Side-chain swaps in a minibinder against a putative gamma-glutamylcyclotransferase

A tryptophan on a loop near the C-terminus is the most distinctive residue of this site on the putative gamma-glutamylcyclotransferase of Pseudobythopirellula maris. Beside it lie several phenylalanines, bordered by arginines and acidic residues. The starting design, a helical minibinder of 93 residues, meets this surface mainly through its first two helices. All structures and binding outcomes described here are computed predictions, not measurements.

Target sequence: MTAMPPTRLFTYGTLQVAEVWRDVVGREFPSSPAVAHDLATFRVHGAGYPGAVIEKGATTPGVVYSGLDAEALRRLDRFEGSQYQRLEIRVESNTGVSLMADAYLMAPGREGELTTEAWTLERFVASGALAAFQARFGGFCWMEDGND

Starting binder sequence: SLEALAQELASQGLELFNYAYFKMQNEYNALHGGGFPEFFEKNADKILKNLFKRMEPDFKAFFEEKGLSKEEQEEILEILKKKVYDLFVELMQ

A model of the two together, with the target as the first chain:
């Protein structure tokens, strides 16, 4: 069986949070801060999470994960679903090195699902939205009646 | 229609439903070494009931925005439960 080469993934949304990454992917990978150029992020209508589009001159901070294998990418593709497409983009590492990494951008024809409200992790944290997200699933026990 | 409203709610909650699925699968498999599909099949009603209890604030906000009666809310949630069940079955594939 032919294995896919290891892949880098740039994340700009909730997957920047290590707990969220772990819960989706189930494995750890080396990661570091990075910046995507010519990429902008906006809140998705009706949701608290973002989507990204190409926008010349914009910059988007995030985290790059390295050494992903086919199984990790399959999980991420299923987590992100058809609202997004995975594309290779150029990112700048925290040491100034230019790298190629995959990122999830809005799928073709779905860009209209974005609001005009810029999304940042800082605002997501400061607003209490991250804490609310984590509280929904913190201590989740699918076999217990959590009320009664 | 109630079906259209249930689909809208499913779409708005899609990231949360997908996140819950992977969190459940990973936690179960870490504890038991595998077998989540068989476990889910046997326990689906209880699992979805507990998930829906955890997402109740999201549902309440949606229902208030739409101005729905209690009967409409209950019917929408039953439709949604079937949609989320189908989503999780697909994610297991």
């Amino acid at each position: 069986m032919t294995a896919m080469p290891p892949t880098r993934l740039f994340t700009y949304g909730t997957l920047q949070v290590a707990e969220v990454w772990r819960d989706v992917v189930g494995r750890e990978f080396p990661s570091s801060p990075a910046v995507a150029h010519d990429l902008a992020t906006f809140r998705v209508h009706g949701a608290g999470y973002p989507g990204a589009v190409i926008e010349k001159g914009a910059t988007t901070p995030g985290v790059v994960y390295s050494g992903l294998d086919a199984e990790a990418l399959r999980r991420l593709d299923r987590f992100e679903g058809s609202q997004y497409q995975r594309l290779e983009i150029r990112v700048e590492s925290n040491t100034g090195v230019s790298l190629m990494a995959d990122a999830y951008l809005m799928a073709p024809g779905r860009e209209g699902e974005l609001t005009t409200e810029a999304w940042t992790l800082e605002r997501f944290v400061a607003s209490g939205a991250l804490a609310a997200f984590q509280a929904r699933f913190g201590g989740f026990c699918w076999m217990e009646d959590g009320n009664d | 229609s109630l079906e259209a409203l249930a689909q809208e709610l499913a779409s708005q909650g899609l990231e949360l439903f997908n996140y819950a699925y992977f969190k459940m699968q990973n936690e179960y498999n870490a504890l038991h070494g595998g077998g989540f599909p068989e476990f889910f099949e046997k326990n689906a009603d209880k699992i979805l009931k507990n998930l829906f209890k955890r997402m109740e604030p999201d549902f309440k906000a949606f229902f208030e925005e739409k101005g729905l009666s209690k009967e409409e809310q209950e019917e929408i949630l039953e439709i949604l439960k079937k949609k989320v069940y189908d989503l999780f079955v697909e994610l297991m594939q």

Each mutant is made from, and compared with, the current lead, which at first is the starting design. Swaps are always in the binder.

(1) The first mutant combines Phe22Asn and Lys53Thr. Phe22, in helix 1, rests against the target's Val24, Arg75, Arg78 and Phe79, while Lys53, in helix 2, touches the target's Gly146. Carrying both swaps, the binder is predicted to be greatly impaired in binding, and the lead stands. The complex cannot be placed reliably, so the new contacts are unknown. A small amide is plausibly a poor substitute for a well-surrounded aromatic ring, although Thr53 may share the blame.

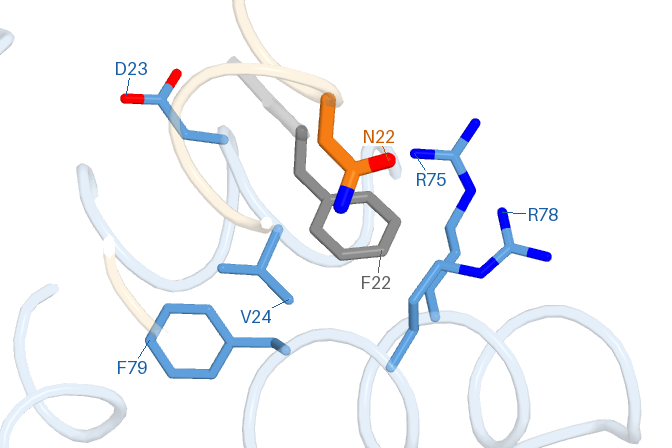
Phe22Asn near target Val24, Arg75, Arg78 and Phe79, with the old side chain in gray, the new one in orange and target residues in blue. Only one of the repeated predictions is pictured each time, with dashes for its possible hydrogen bonds; only those that persist from model to model count as bonds in the text.

(2) Glu15Phe replaces a helix 1 glutamate that hydrogen-bonds to the target's Thr14 and lies against its Tyr49 and Phe79. The swap seems to enhance predicted affinity, and the mutant becomes the current lead. Phe15 contacts the same residues, without the hydrogen bond, and also reaches the target's Phe133. This largely aromatic pocket probably accommodates a ring better than a carboxylate, which is costly to remove from water.

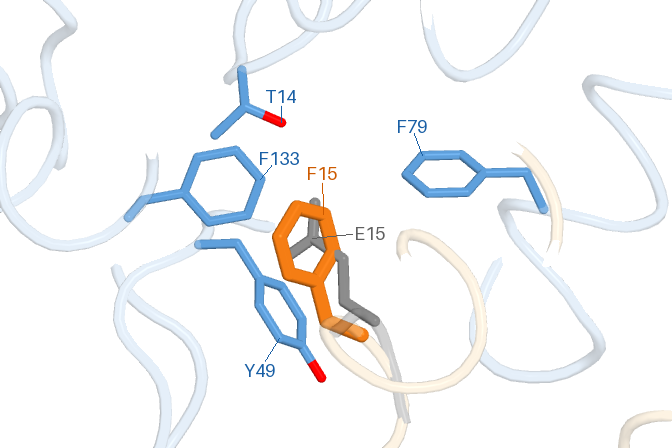
Glu15Phe with target Thr14, Tyr49, Phe79 and Phe133.

(3) Leu16Val and Asn26Arg both fall in helix 1. Leu16 touches the target's Phe133, Arg136 and Phe137, and Asn26 hydrogen-bonds to its Arg75 and the backbone of Asp23. The modeled complex suggests that the pair loosens binding, so neither swap is kept. Val16 retains only Phe137, while Arg26 gives up the Arg75 bond and binds the backbone of the target's Arg22, close to that residue's positive charge. Lost hydrophobic contact and charge repulsion could each contribute.

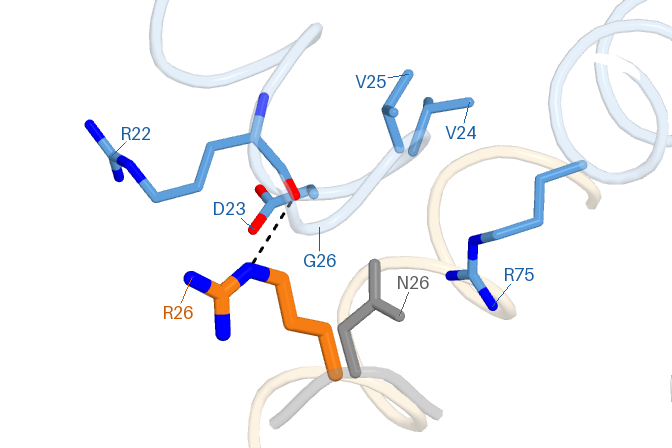
Asn26Arg with target Arg22, Asp23, Val24 and Arg75.

(4) Lys23Leu is paired with Leu31Tyr, again in helix 1. Lys23 forms a salt bridge with the target's Asp23 and leans on its Phe137, whereas Leu31 only grazes the target's Met143. This mutant is flagged as probably looser than the current lead in the prediction, and is set aside. Leu23 keeps both neighbors but cannot form the salt bridge, and Tyr31 meets the target's Phe140. The missing charge pair is a likely cost, though it is not tested alone.

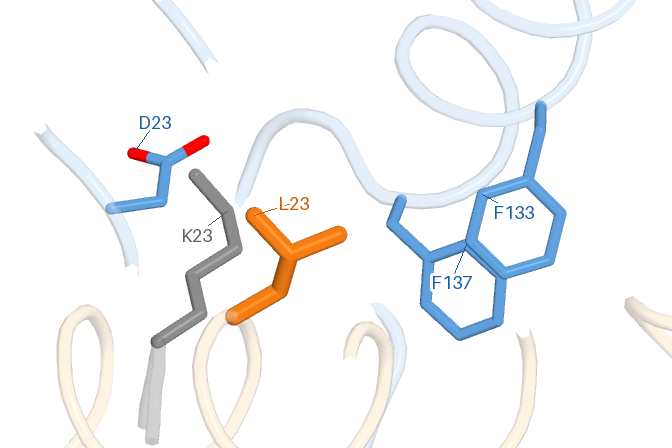
Lys23Leu with target Asp23, Phe133 and Phe137.

(5) Asp58Gln alters a helix 2 residue that forms a salt bridge with the target's Arg136. With this swap, the binder is expected to bind less well than the current lead, which is retained. Gln58 still hydrogen-bonds to Arg136, so the negative charge itself appears to matter.

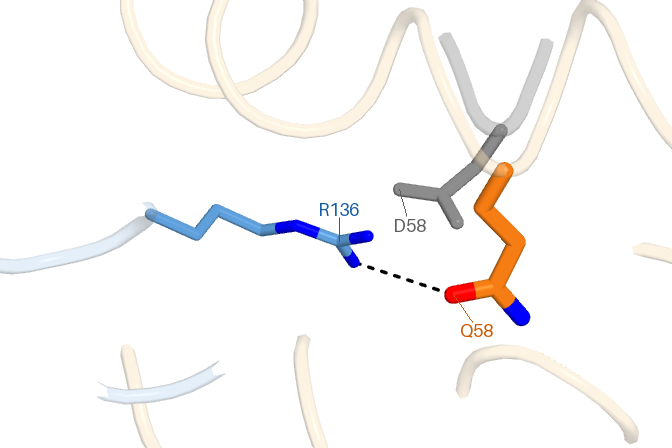
Asp58Gln with target Arg136.

(6) Phe39Leu and Arg54Tyr are both in helix 2. Phe39 touches the target's Met143, and Arg54 lies against its Phe140 while hydrogen-bonding to the backbone of Arg136 and Gly138. The pair seems to diminish predicted affinity sharply and is discarded. Leu39 moves to Phe140. Tyr54 sits against Arg136 and Phe137, with a main-chain bond to Arg136 but none to Gly138. Arginine may suit the exposed carbonyls of this loop better than a ring does, but the smaller side chain at 39 could also be responsible.

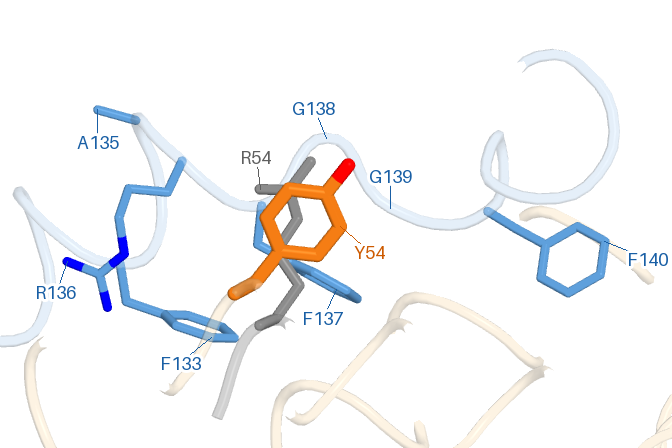
Arg54Tyr with target Arg136, Phe137, Gly138 and Phe140.

(7) Ile47Met accompanies Asp58Lys in helix 2. Ile47 rests on the target's tryptophan, Trp142, and Asp58 pairs with its Arg136. Modeling suggests that these swaps loosen binding, and the lead is unchanged. Met47 preserves the tryptophan contact, but Lys58 leaves Arg136 and merely brushes the target's Gly46. As with Gln58, the lost salt bridge is the likeliest cause.

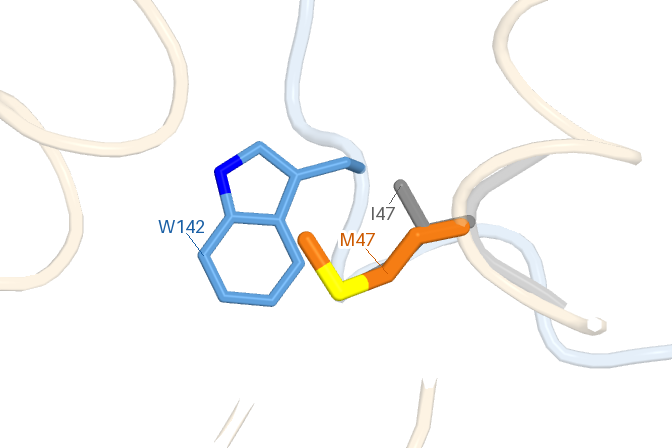
Ile47Met with target Trp142.

(8) Asn26Asp is combined with Lys53Gln. Asn26 links the target's Arg75 and Asp23 backbone, while Lys53 now has only a glancing contact with the target's Asp148. The prediction marks the mutant as probably far looser than the current lead, and it is dropped. Asp26 gains a salt bridge to Arg75 but loses the backbone bond, and Gln53 has no lasting partner. The binder's Gln25 also lets go of Arg75, and its Phe22 of Val24. Asparagine may fit here because it both donates and accepts hydrogen bonds, although the effect of Gln53 cannot be separated.

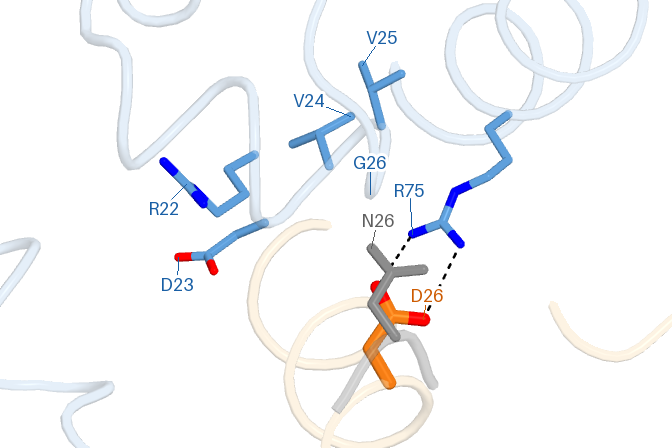
Asn26Asp with target Arg22, Asp23, Val24 and Arg75.

(9) The next mutant carries Asn18Thr and His32Tyr. Asn18, in helix 1, touches the target's Phe79 and hydrogen-bonds to its backbone, and His32 lies at the edge of contact with the target's Met143. So altered, the binder is predicted to be severely impaired in binding, and the lead holds. Thr18 stays against Phe79 without the hydrogen bond, and Tyr32 makes no stable contact. These modest changes do not readily explain so large a loss.

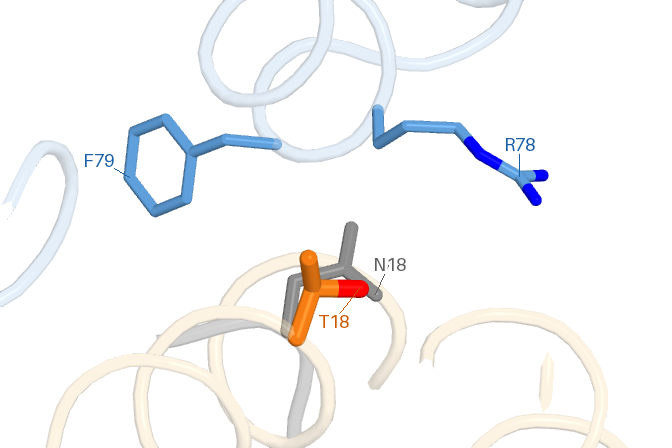
Asn18Thr with target Arg78 and Phe79.

(10) Gln12Glu and Asn18Lys change helix 1, where Gln12 skims the target's Gly46 and Asn18 bonds to its Phe79 backbone. Together they seem to enhance computed affinity, and both pass into the new lead. Glu12 remains peripheral, while Lys18 hydrogen-bonds to the backbone of both Phe79 and Glu80. The binder also shifts on the target, so that its Phe15 exchanges Phe133 for Val20, Phe124 and Leu130. The reach of lysine and the reseated ring may both help, but neither swap can be credited alone.

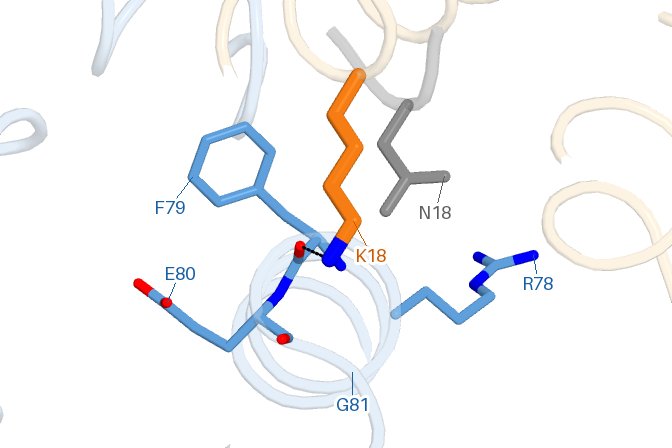
Asn18Lys with target Arg78, Phe79, Glu80 and Gly81.

(11) Arg54Phe replaces a residue that, in the shifted pose, lies against the target's Arg136 and Phe137 and makes a main-chain hydrogen bond to Arg136. The modeled complex suggests that the swap loosens binding, and it is not adopted. Phe54 keeps these contacts, although the binder's Asn26 loses a bond to the target's Val24 backbone. The local contacts offer no explanation, but the result agrees with the Tyr54 mutant in favoring arginine over a ring.

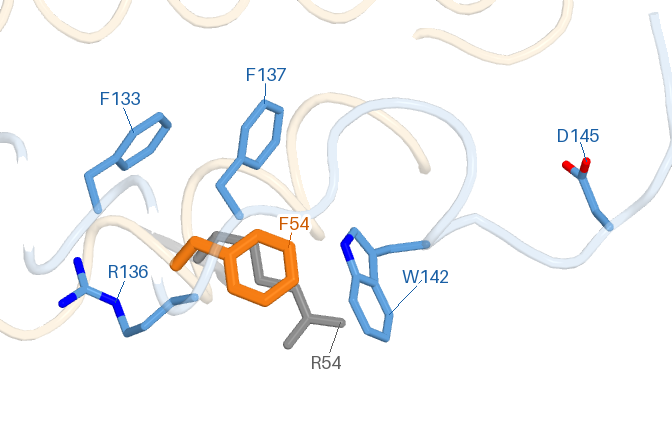
Arg54Phe with target Phe133, Arg136, Phe137 and Trp142.

(12) Leu14Met is made together with Lys18Val. Leu14, in helix 1, touches the target's Tyr49, and Lys18 binds the backbone of its Phe79 and Glu80. By prediction, this mutant is probably indistinguishable from the current lead, which stays in place. Met14 has no persistent contact, and Val18 lies against Arg78 and Phe79 without hydrogen bonds. The pose shifts again: the binder's Phe15 loses Thr14, Val20 and Phe124, while its Leu16 gains Arg136 and Phe137. These changes may offset one another, and the backbone bonds at position 18 appear dispensable.

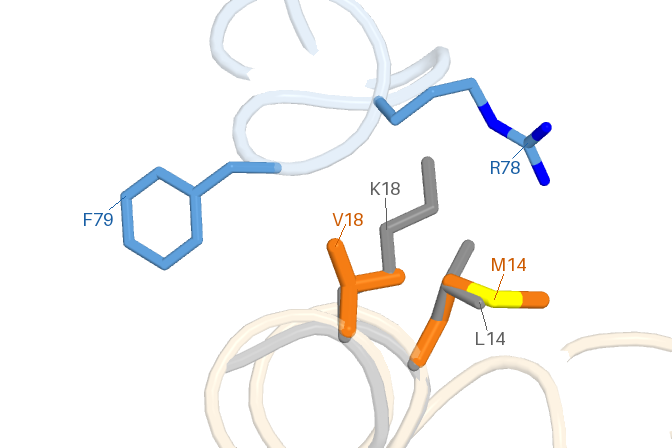
Lys18Val and Leu14Met with target Arg78 and Phe79, the old binder laid onto the new pose.

(13) Asn50Glu changes a helix 2 residue that touches the target's Trp142. Carrying it, the binder is impaired in predicted binding, and the lead is kept. Glu50 still touches Trp142, so its contacts do not account for the loss. One possibility is that a negative charge is unwelcome beside a loop that also bears the target's Asp145.

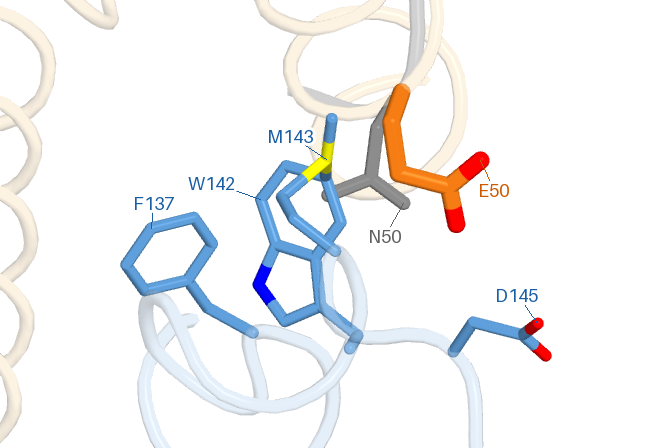
Asn50Glu with target Phe137, Trp142, Met143 and Asp145.

(14) Leu16Phe is paired with Lys49Arg. Leu16 now touches only the target's Phe133, and Lys49 makes no regular contact with the target. The pair seems to enhance modeled affinity, and this mutant takes over as the lead. Phe16 spreads across the target's Ala129, Leu130 and Phe133, while Arg49 remains unengaged. Broader cover of this hydrophobic helix face is the likely reason, though the swaps are not tested separately.

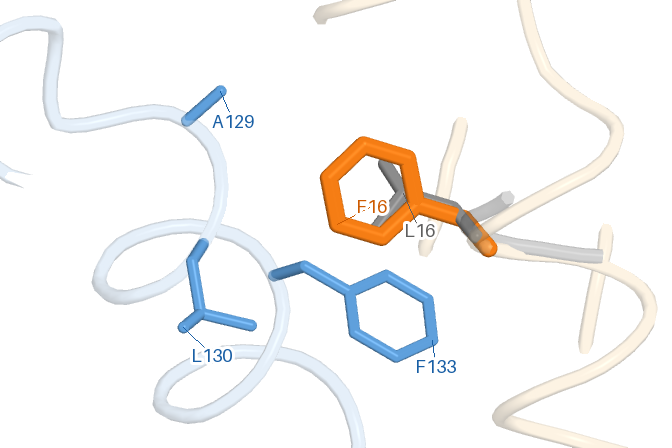
Leu16Phe with target Ala129, Leu130 and Phe133.

(15) Phe16Ile and Phe39Tyr alter two rings, the first lying on the target's Ala129, Leu130 and Phe133 and the second on its Trp142 and Met143. The modeled complex suggests much looser binding, so the lead remains. Ile16 holds only Phe133, and Tyr39 moves to the target's Phe140, as Leu39 did. Either change could be costly, and the shrunken contact at 16 echoes that of the valine mutant.

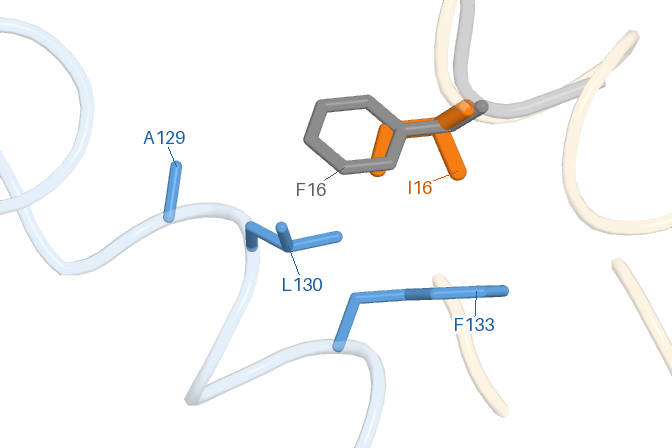
Phe16Ile with target Ala129, Leu130 and Phe133.

The best design overall is mutant 14, which carries Gln12Glu, Glu15Phe, Leu16Phe, Asn18Lys and Lys49Arg. It is predicted to bind far better than the starting design, with a confidently modeled interface.

Final binder sequence: SLEALAQELASEGLFFFKYAYFKMQNEYNALHGGGFPEFFEKNADKILRNLFKRMEPDFKAFFEEKGLSKEEQEEILEILKKKVYDLFVELMQ

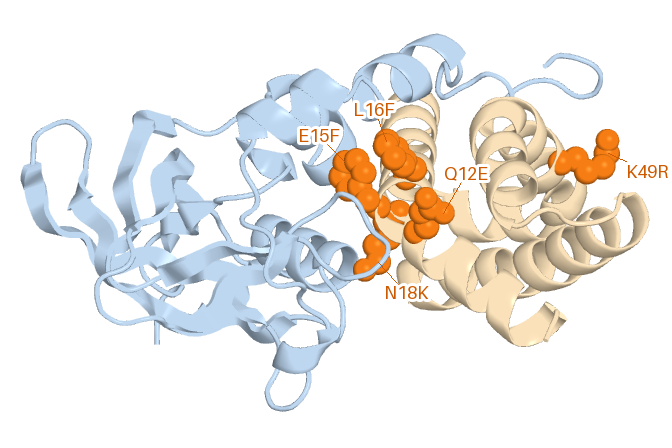
The final complex, with the target in pale blue, the binder in pale orange and side chains that differ from the start as orange spheres.

For this target, the predictions favor an aromatic face on binder helix 1. Phe15, the only gain traced to a single swap, occupies the pocket lined by the target's Tyr49, Phe79, Phe124 and Leu130. Phe16 covers the target's Ala129, Leu130 and Phe133, and Phe22 sits among its Val24, Arg75, Arg78 and Phe79. The binder's Tyr19, never varied, lies between the target's Asp23 and Phe133, and Phe39 on helix 2 meets its Trp142 and Met143.

Around these rings, the predictions favor matched polar partners: binder Lys23 for the target's Asp23, Asp58 for its Arg136, and a neutral Asn26 between its Arg75 and nearby backbone. Lysine serves at position 18, although valine is tolerated alongside Met14. Single swaps argue against removing the charge at 58, placing phenylalanine instead of arginine at 54, or adding an acid at 50. Paired swaps argue, less firmly, against valine or isoleucine at 16, a small polar residue at 22, leucine at 23, either charge at 26, and replacing Phe39.